Reading an antibody interface on a Streptomyces DUF6415 protein

The target is a DUF6415 family natural product biosynthesis protein from Streptomyces, or possibly one domain of it: MTKQSIPSSQPYAVDLTTISHTVNQALELRLSLPEREWTDRTTLKLRGHLATLIGDDIWSIETPQSRALIKEAHALLRDAAQPTEATPPGFAYDYMRSLALATRTTVAVYRLRQVNRDKKSRAAEGER

The starting binder is an antibody Fv: VH: EVQLVESGGGLVQPDGSLRLSCAVSGYSIDDIAGLNWIRQTPGKGLEWVASVDRGDIKNYNPSVKGRITISRDGSKNTFYLQMNSLRAEDTAVYYCAKPDDRLGFPDFDVWGQGTLVTVSS VL: DIQLTQSPSSLSASVGDRVTITCRASKSVSYLGAHFSNWYQQKPGRAPKLLIYAASNLESGVPSRFSGSGSGTHFTLTISSLQPEDFATYYCQQSLELPYTFGQGTKVEIK

Predicted starting complex, target first:
């Protein structure tokens, strides 16, 4: 059984395993808020992950779905959206989780695009 | 090929304990995205029970939290589900299942054959 | 928790029939155009088998007569021409948020 793989022709391999791990940490079911310092550090990781993902050339072919996804990702990454020292811990945690959900969604769409690109390449080679 | 084989099911009395195993072959458990336990009750559907990822992040269905612990042993290439304080509603076939290694959400693409746990008086 | 309700709970059909099964979620399982909905087939005494992931993507090795569609709170699994090996129970599943949940199942039986 074959799942998506990173195409061998990409100049950079996006490390989806590391990104997914950070997402899983952020989205863990919790009864209480984590330490603010941990939330802020995880937010920094997720911001870096999301920026890396949306900067990939796989998005150069736009669809309505990818346009909406990229737009939301940019909105989340703006300096004005980022928590500050004045931001209450609950809101900082909510921002981290919003980033995590957006990052997870971006990974999912990224993978689906890789699969579809591979199918089109194989179909073009096999068509008469 | 990843293959998963559950074991450790059987008959147990209420308030008893049981440990299920999910032996993994074809890959090191350090190289897959994680492992999920899903159970199926007779005449009912499927229920997600617990998960652990590569980084040892663990999640539990609220219905079982506090009674069930998921773990792993890399030297045996095996995941475990420790079940304590067992109740009649825990009677089910228990599956282990692997999420897609590269997606950010679980589509369970490989399953074991299941192991039956029966809790009876 | 996101509840998933399948329709119908069971159906009888003949070989060659077109079969459609629906799954309704209590809240959207779509986010930014991604659909966190999967479909599984289960035969008696066997584990579920993934058929469709992300609403409409056919798993490798699954026959092309299977297809999925939908978004938001409504998803469908279609078998375009039912074969003898397709008599099974079908489940939808959401993976948008924990706890992950499954529909109650749809049993497809031979007429």

The site is mostly helical. The heavy chain (HC) meets the target from Thr17 to Leu29, where a helix runs into a loop, and again at Ala108 and Arg111. The light chain (LC) lies mainly over Leu69, Glu72 and the helix from Leu101 to Leu112. Binder residues always carry HC or LC, target residues have no prefix, and numbering is sequential along each chain, with no antibody scheme applied.

All structures and binding outcomes here are computed, not measured. Each trial makes one mutation in the baseline, the best design so far.

1. Does LC Y31A give the binder better predicted affinity than the baseline has? No, far poorer. LC Tyr31, in CDR-L1, rests against Leu101 and Thr105, whereas the alanine variant yields no reliable model of the complex. New contacts therefore cannot be read, but a methyl group probably leaves bare much of the surface the ring covers. The tyrosine stays.

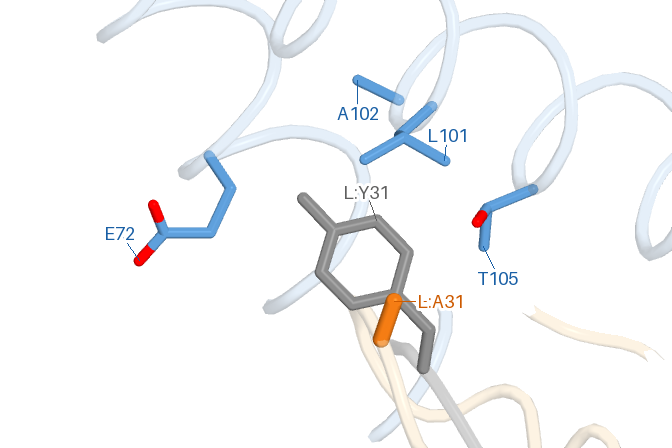
LC Y31A beside Glu72, Leu101, Ala102 and Thr105, with the old side chain gray, the new one orange and target residues blue. Throughout, dashed lines are the polar contacts of just the one model drawn; the text follows the consensus of the predictions, so the two can differ.

2. Following LC L32M, how does predicted binding compare with the baseline? It is far better. In CDR-L1, LC Leu32 sits against Leu69, Glu72 and Thr105; methionine keeps these neighbours and also reaches Ala102. Elsewhere, LC Tyr31 gains contact with Glu72, and HC Asp53 settles against Asn24. A longer, unbranched, flexible side chain seems to fit the space between the helices better. This variant becomes the baseline.

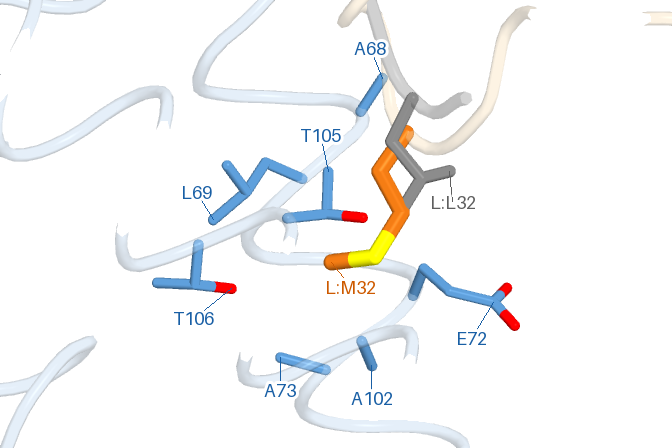
LC L32M among Leu69, Glu72, Ala102 and Thr105.

3. Is HC K58N predicted to enhance affinity, reduce it or leave it alone? It leaves it about the same. HC Lys58, in CDR-H2, only grazes Glu28, and so does asparagine. Although lysine and glutamate have opposite charges, this pair appears too loosely associated for the charge to matter. The baseline is unchanged.

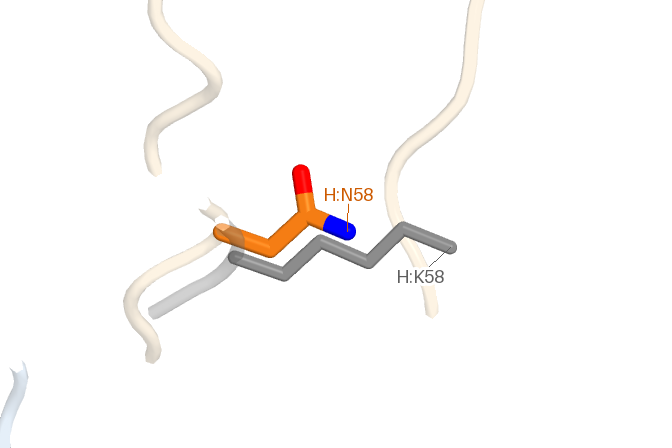
HC K58N, with no target residue near enough to be drawn.

4. Might the LC A34V variant be expected to bind more poorly? Yes, poorer binding is expected. LC Ala34, in CDR-L1, lightly brushes Gln65, Thr105 and Val109. Valine presses on Thr105, while LC Tyr31 loses touch with Glu72. The branched side chain may nudge the loop out of position, so a firmer local contact need not improve the whole interface. Alanine is kept.

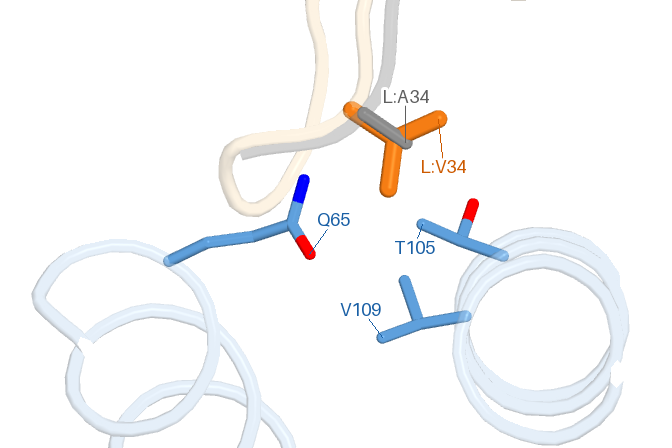
LC A34V with Gln65, Thr105 and Val109.

5. Does HC R102Q improve predicted affinity over the baseline? No, it is about equal. HC Arg102, in CDR-H3, makes only glancing contact with Arg111, which is also positively charged. Glutamine removes the like charge, lies against Arg111 and hydrogen bonds to it. That looks like better chemistry, and the contacts do not explain why it brings no gain. The mutation is not adopted.

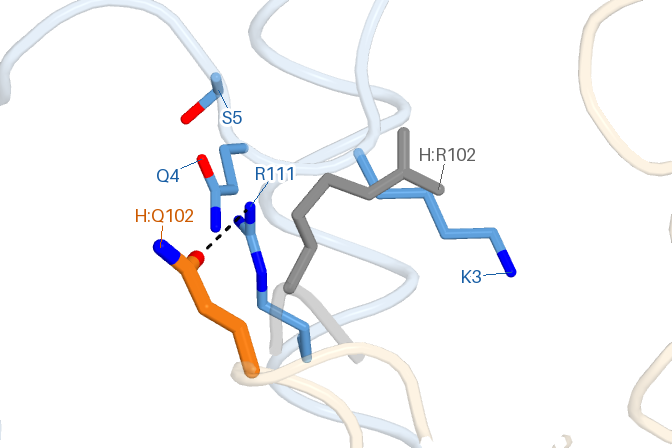
HC R102Q with Arg111, Lys3, Gln4 and Ser5.

6. After LC S95G, how does the binder compare with the baseline? It is predicted to bind comparably. LC Ser95, in CDR-L3, hydrogen bonds to Arg104 through its backbone, and glycine does the same. A main-chain bond can survive the loss of a side chain, which probably explains the tolerance. Serine remains.

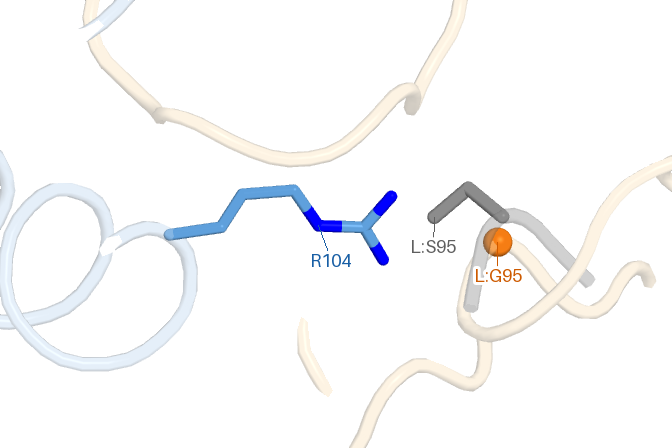
LC S95G next to Arg104.

7. Should LC Y31F be classed as enhancing, reducing or neutral for predicted affinity? Reducing. LC Tyr31 now touches Glu72, Leu101, Ala102 and Thr105. Phenylalanine keeps the ring contacts but lets go of Glu72, while LC Met32 picks up Ala73. The milder penalty than with alanine suggests that the ring does much of the work and the hydroxyl adds something, perhaps by offering a polar edge toward the glutamate. Tyrosine is retained.

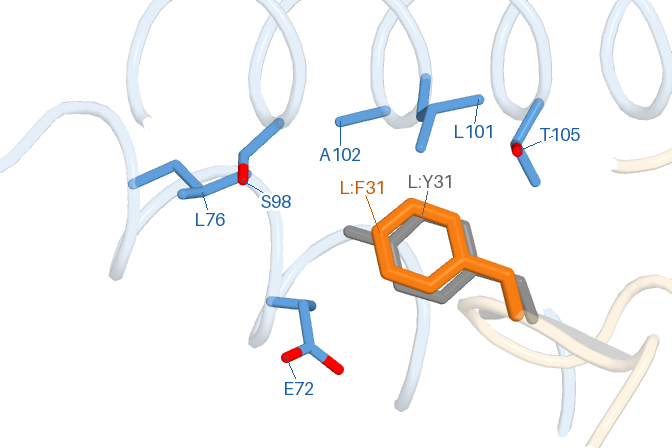
LC Y31F with Glu72, Leu101, Ala102 and Thr105.

8. Would LC M32F be expected to weaken binding? Yes, by a large margin. Phenylalanine touches Leu69, Glu72, Ala102 and Thr105, as methionine does, and adds Ala73, but LC Tyr31 parts from Glu72. A broad, rigid ring may be unable to settle where a slender chain can. Taken with the leucine result, this suggests that shape matters here beyond simple hydrophobicity. Methionine stays.

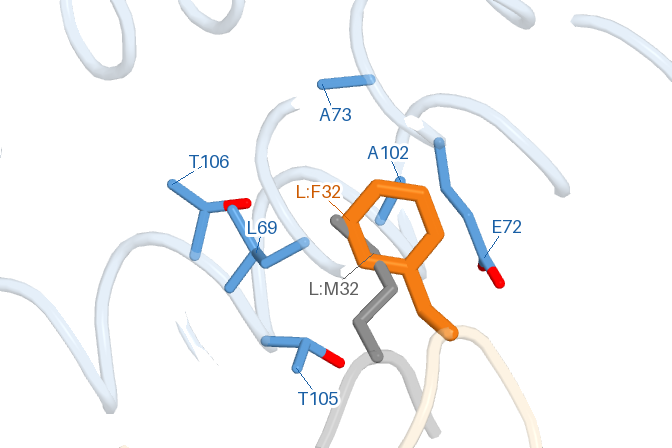
LC M32F among Leu69, Glu72, Ala73, Ala102 and Thr105.

9. Does HC R102Y raise predicted affinity above that of the baseline? No, the two are about equal. Tyrosine lies against Arg111, which the original arginine hardly reaches, and aromatic rings often pair well with arginine. LC Tyr31 again loses Glu72, so that loss does not always come with a penalty. The changes may offset each other or both be minor. The baseline stands.

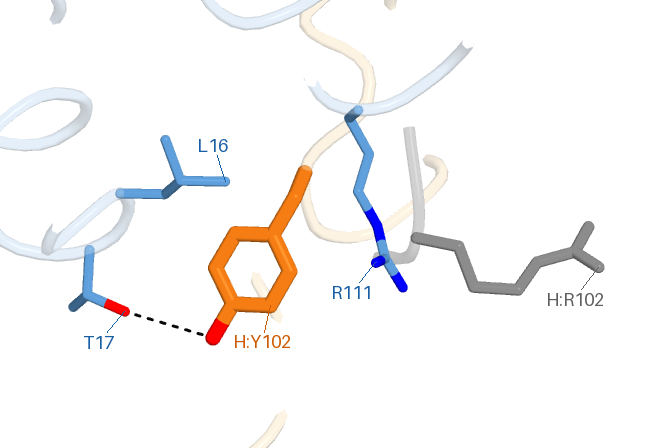
HC R102Y with Leu16, Thr17 and Arg111, the old binder laid onto the new pose.

10. With HC I57L, how does modelled binding compare with the baseline? It is worse. HC Ile57, in CDR-H2, spans His21, Asn24, Gln25 and Glu28, while leucine holds only Asn24 and Gln25. HC Asp53 gains a hydrogen bond to His21 but no longer nestles against Asn24, and LC Tyr31 loses Glu72. The two side chains are isomers, so the likely cause is shape: branching close to the backbone seems to cover this stretch better. Isoleucine is kept.

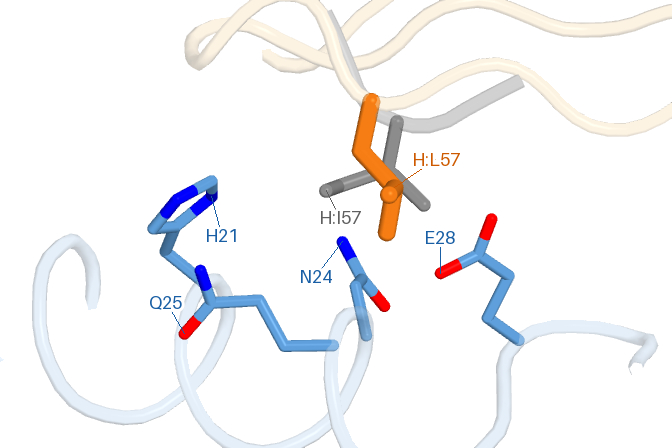
HC I57L with His21, Asn24, Gln25 and Glu28.

11. Where does HC K58R fall in predicted affinity: enhancing, reducing or neutral? Neutral. Arginine skims Glu28 just as lysine does, despite its greater reach. Since asparagine behaves similarly, this position seems to lie at the fringe of the interface. Lysine remains.

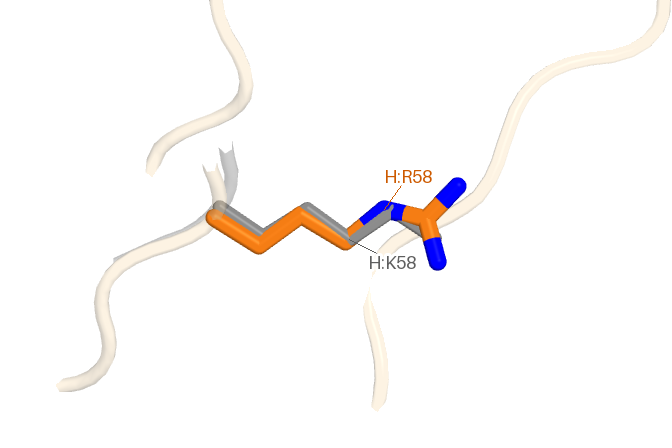
HC K58R, with no target residue close enough to appear.

12. Might LC G33R be expected to bind the target more poorly? Yes, far more poorly. LC Gly33, in CDR-L1, makes a backbone hydrogen bond to Gln65. Arginine preserves it and adds contact with Ala68, while LC Tyr31 loses Glu72. These changes hardly account for so large a drop. Possibly the loop needs the backbone freedom of glycine, or cannot comfortably house a long charged chain. Glycine stays.

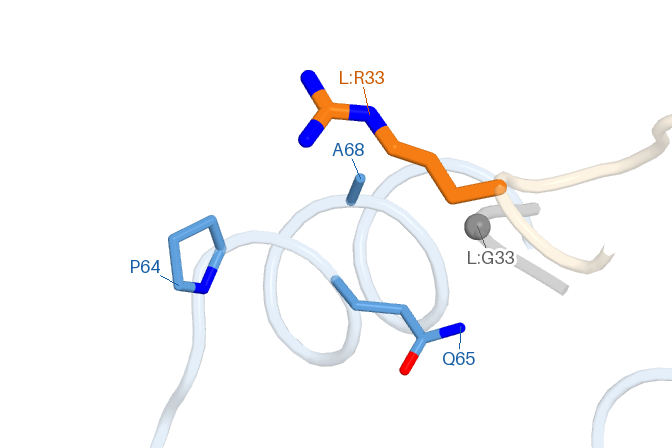
LC G33R with Pro64, Gln65 and Ala68.

13. Does HC L103F give better predicted affinity than the baseline? No, it is about equal. HC Leu103, in CDR-H3, leans on Arg111. Phenylalanine does too and extends to Leu16 and Val107, though LC Tyr31 loses Glu72. There appears to be room for a larger hydrophobic group here, but no net reward for it. Leucine is retained.

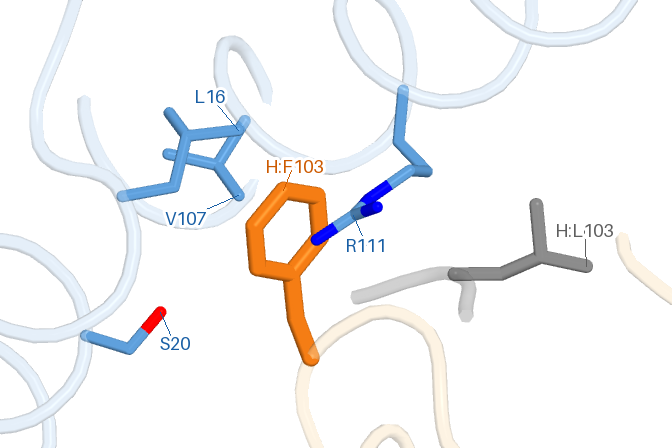
HC L103F with Leu16, Ser20, Val107 and Arg111, the old binder superimposed on the new pose.

14. Following LC F36Q, how does the binder fare against the baseline? It is predicted to bind far worse. LC Phe36, in CDR-L1, lies across Arg104 and Thr105; with glutamine, the complex cannot be modelled with confidence. A flexible polar amide is probably a poor substitute for a flat ring against the arginine side chain and the threonine methyl. Phenylalanine stays.

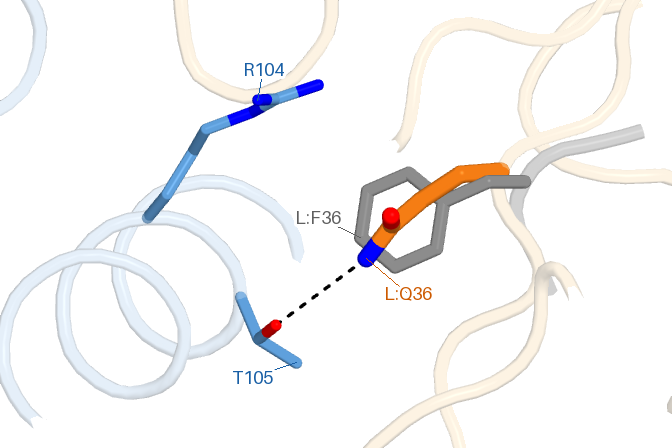
LC F36Q with Arg104 and Thr105.

15. Is HC P106L enhancing, reducing or neutral for predicted affinity? Enhancing. HC Pro106, in CDR-H3, sits against Arg104, whereas leucine only just reaches it, so direct contacts do not explain the gain. Proline restricts the backbone, and replacing it may let the loop settle more favorably. This variant, which also carries LC Met32, becomes the baseline.

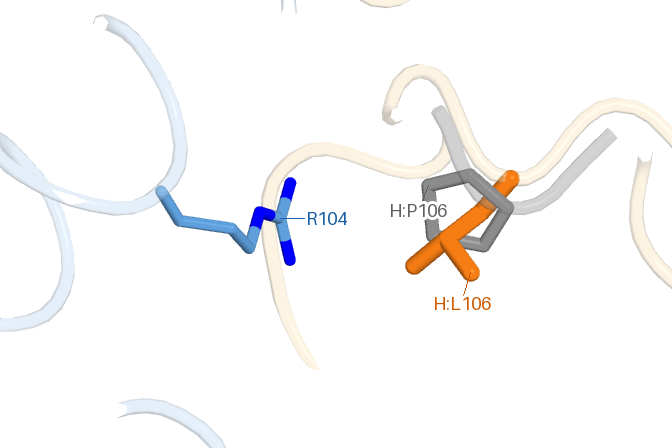
HC P106L beside Arg104.

16. Would the HC R102L variant be expected to bind more poorly? No, binding should be similar. Where arginine only brushes Arg111, leucine rests on it and forms a backbone hydrogen bond to it. HC Asp101 loses its own backbone bond to Arg111, and HC Leu106 closes in on Arg104. One bond appears simply to replace another, and the baseline is kept.

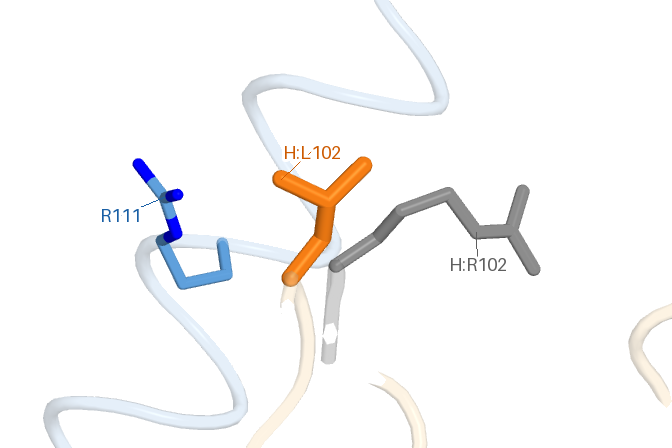
HC R102L beside Arg111.

The best design overall carries LC L32M/HC P106L. It has a confidently modelled interface and is predicted to bind far better than the starting binder: VH: EVQLVESGGGLVQPDGSLRLSCAVSGYSIDDIAGLNWIRQTPGKGLEWVASVDRGDIKNYNPSVKGRITISRDGSKNTFYLQMNSLRAEDTAVYYCAKPDDRLGFLDFDVWGQGTLVTVSS VL: DIQLTQSPSSLSASVGDRVTITCRASKSVSYMGAHFSNWYQQKPGRAPKLLIYAASNLESGVPSRFSGSGSGTHFTLTISSLQPEDFATYYCQQSLELPYTFGQGTKVEIK

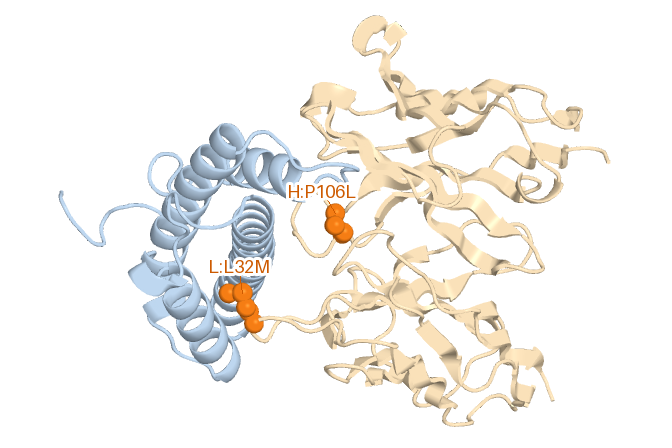
The whole final complex, with the target pale blue, the binder pale orange and the side chains that differ from the start as orange spheres.

What does this target want from a binder? Above all, the predictions favor a closely fitted CDR-L1 over the helical surface around Leu69, Glu72 and Leu101 to Thr105. That means tyrosine at LC 31, slender methionine at LC 32, glycine at LC 33, small alanine at LC 34 and an aromatic ring at LC 36. In the heavy chain they favor isoleucine at HC 57, along Asn24, Gln25 and Glu28, and leucine over proline at HC 106, for reasons that remain uncertain.

Hydrogen bonds surround this core in the final model: HC Asp53 to Asn24, HC Asn59 to the Leu29 backbone, and the backbones of LC Ser95 and LC Leu96 to Arg104. Their individual worth is untested. The substitutions tried at HC 58, HC 102, HC 103 and LC 95 make little predicted difference, even when they add contacts. The predictions argue against removing the rings at LC 31 and LC 36, putting a rigid ring at LC 32, adding bulk at LC 33 or LC 34, and moving the branch point at HC 57.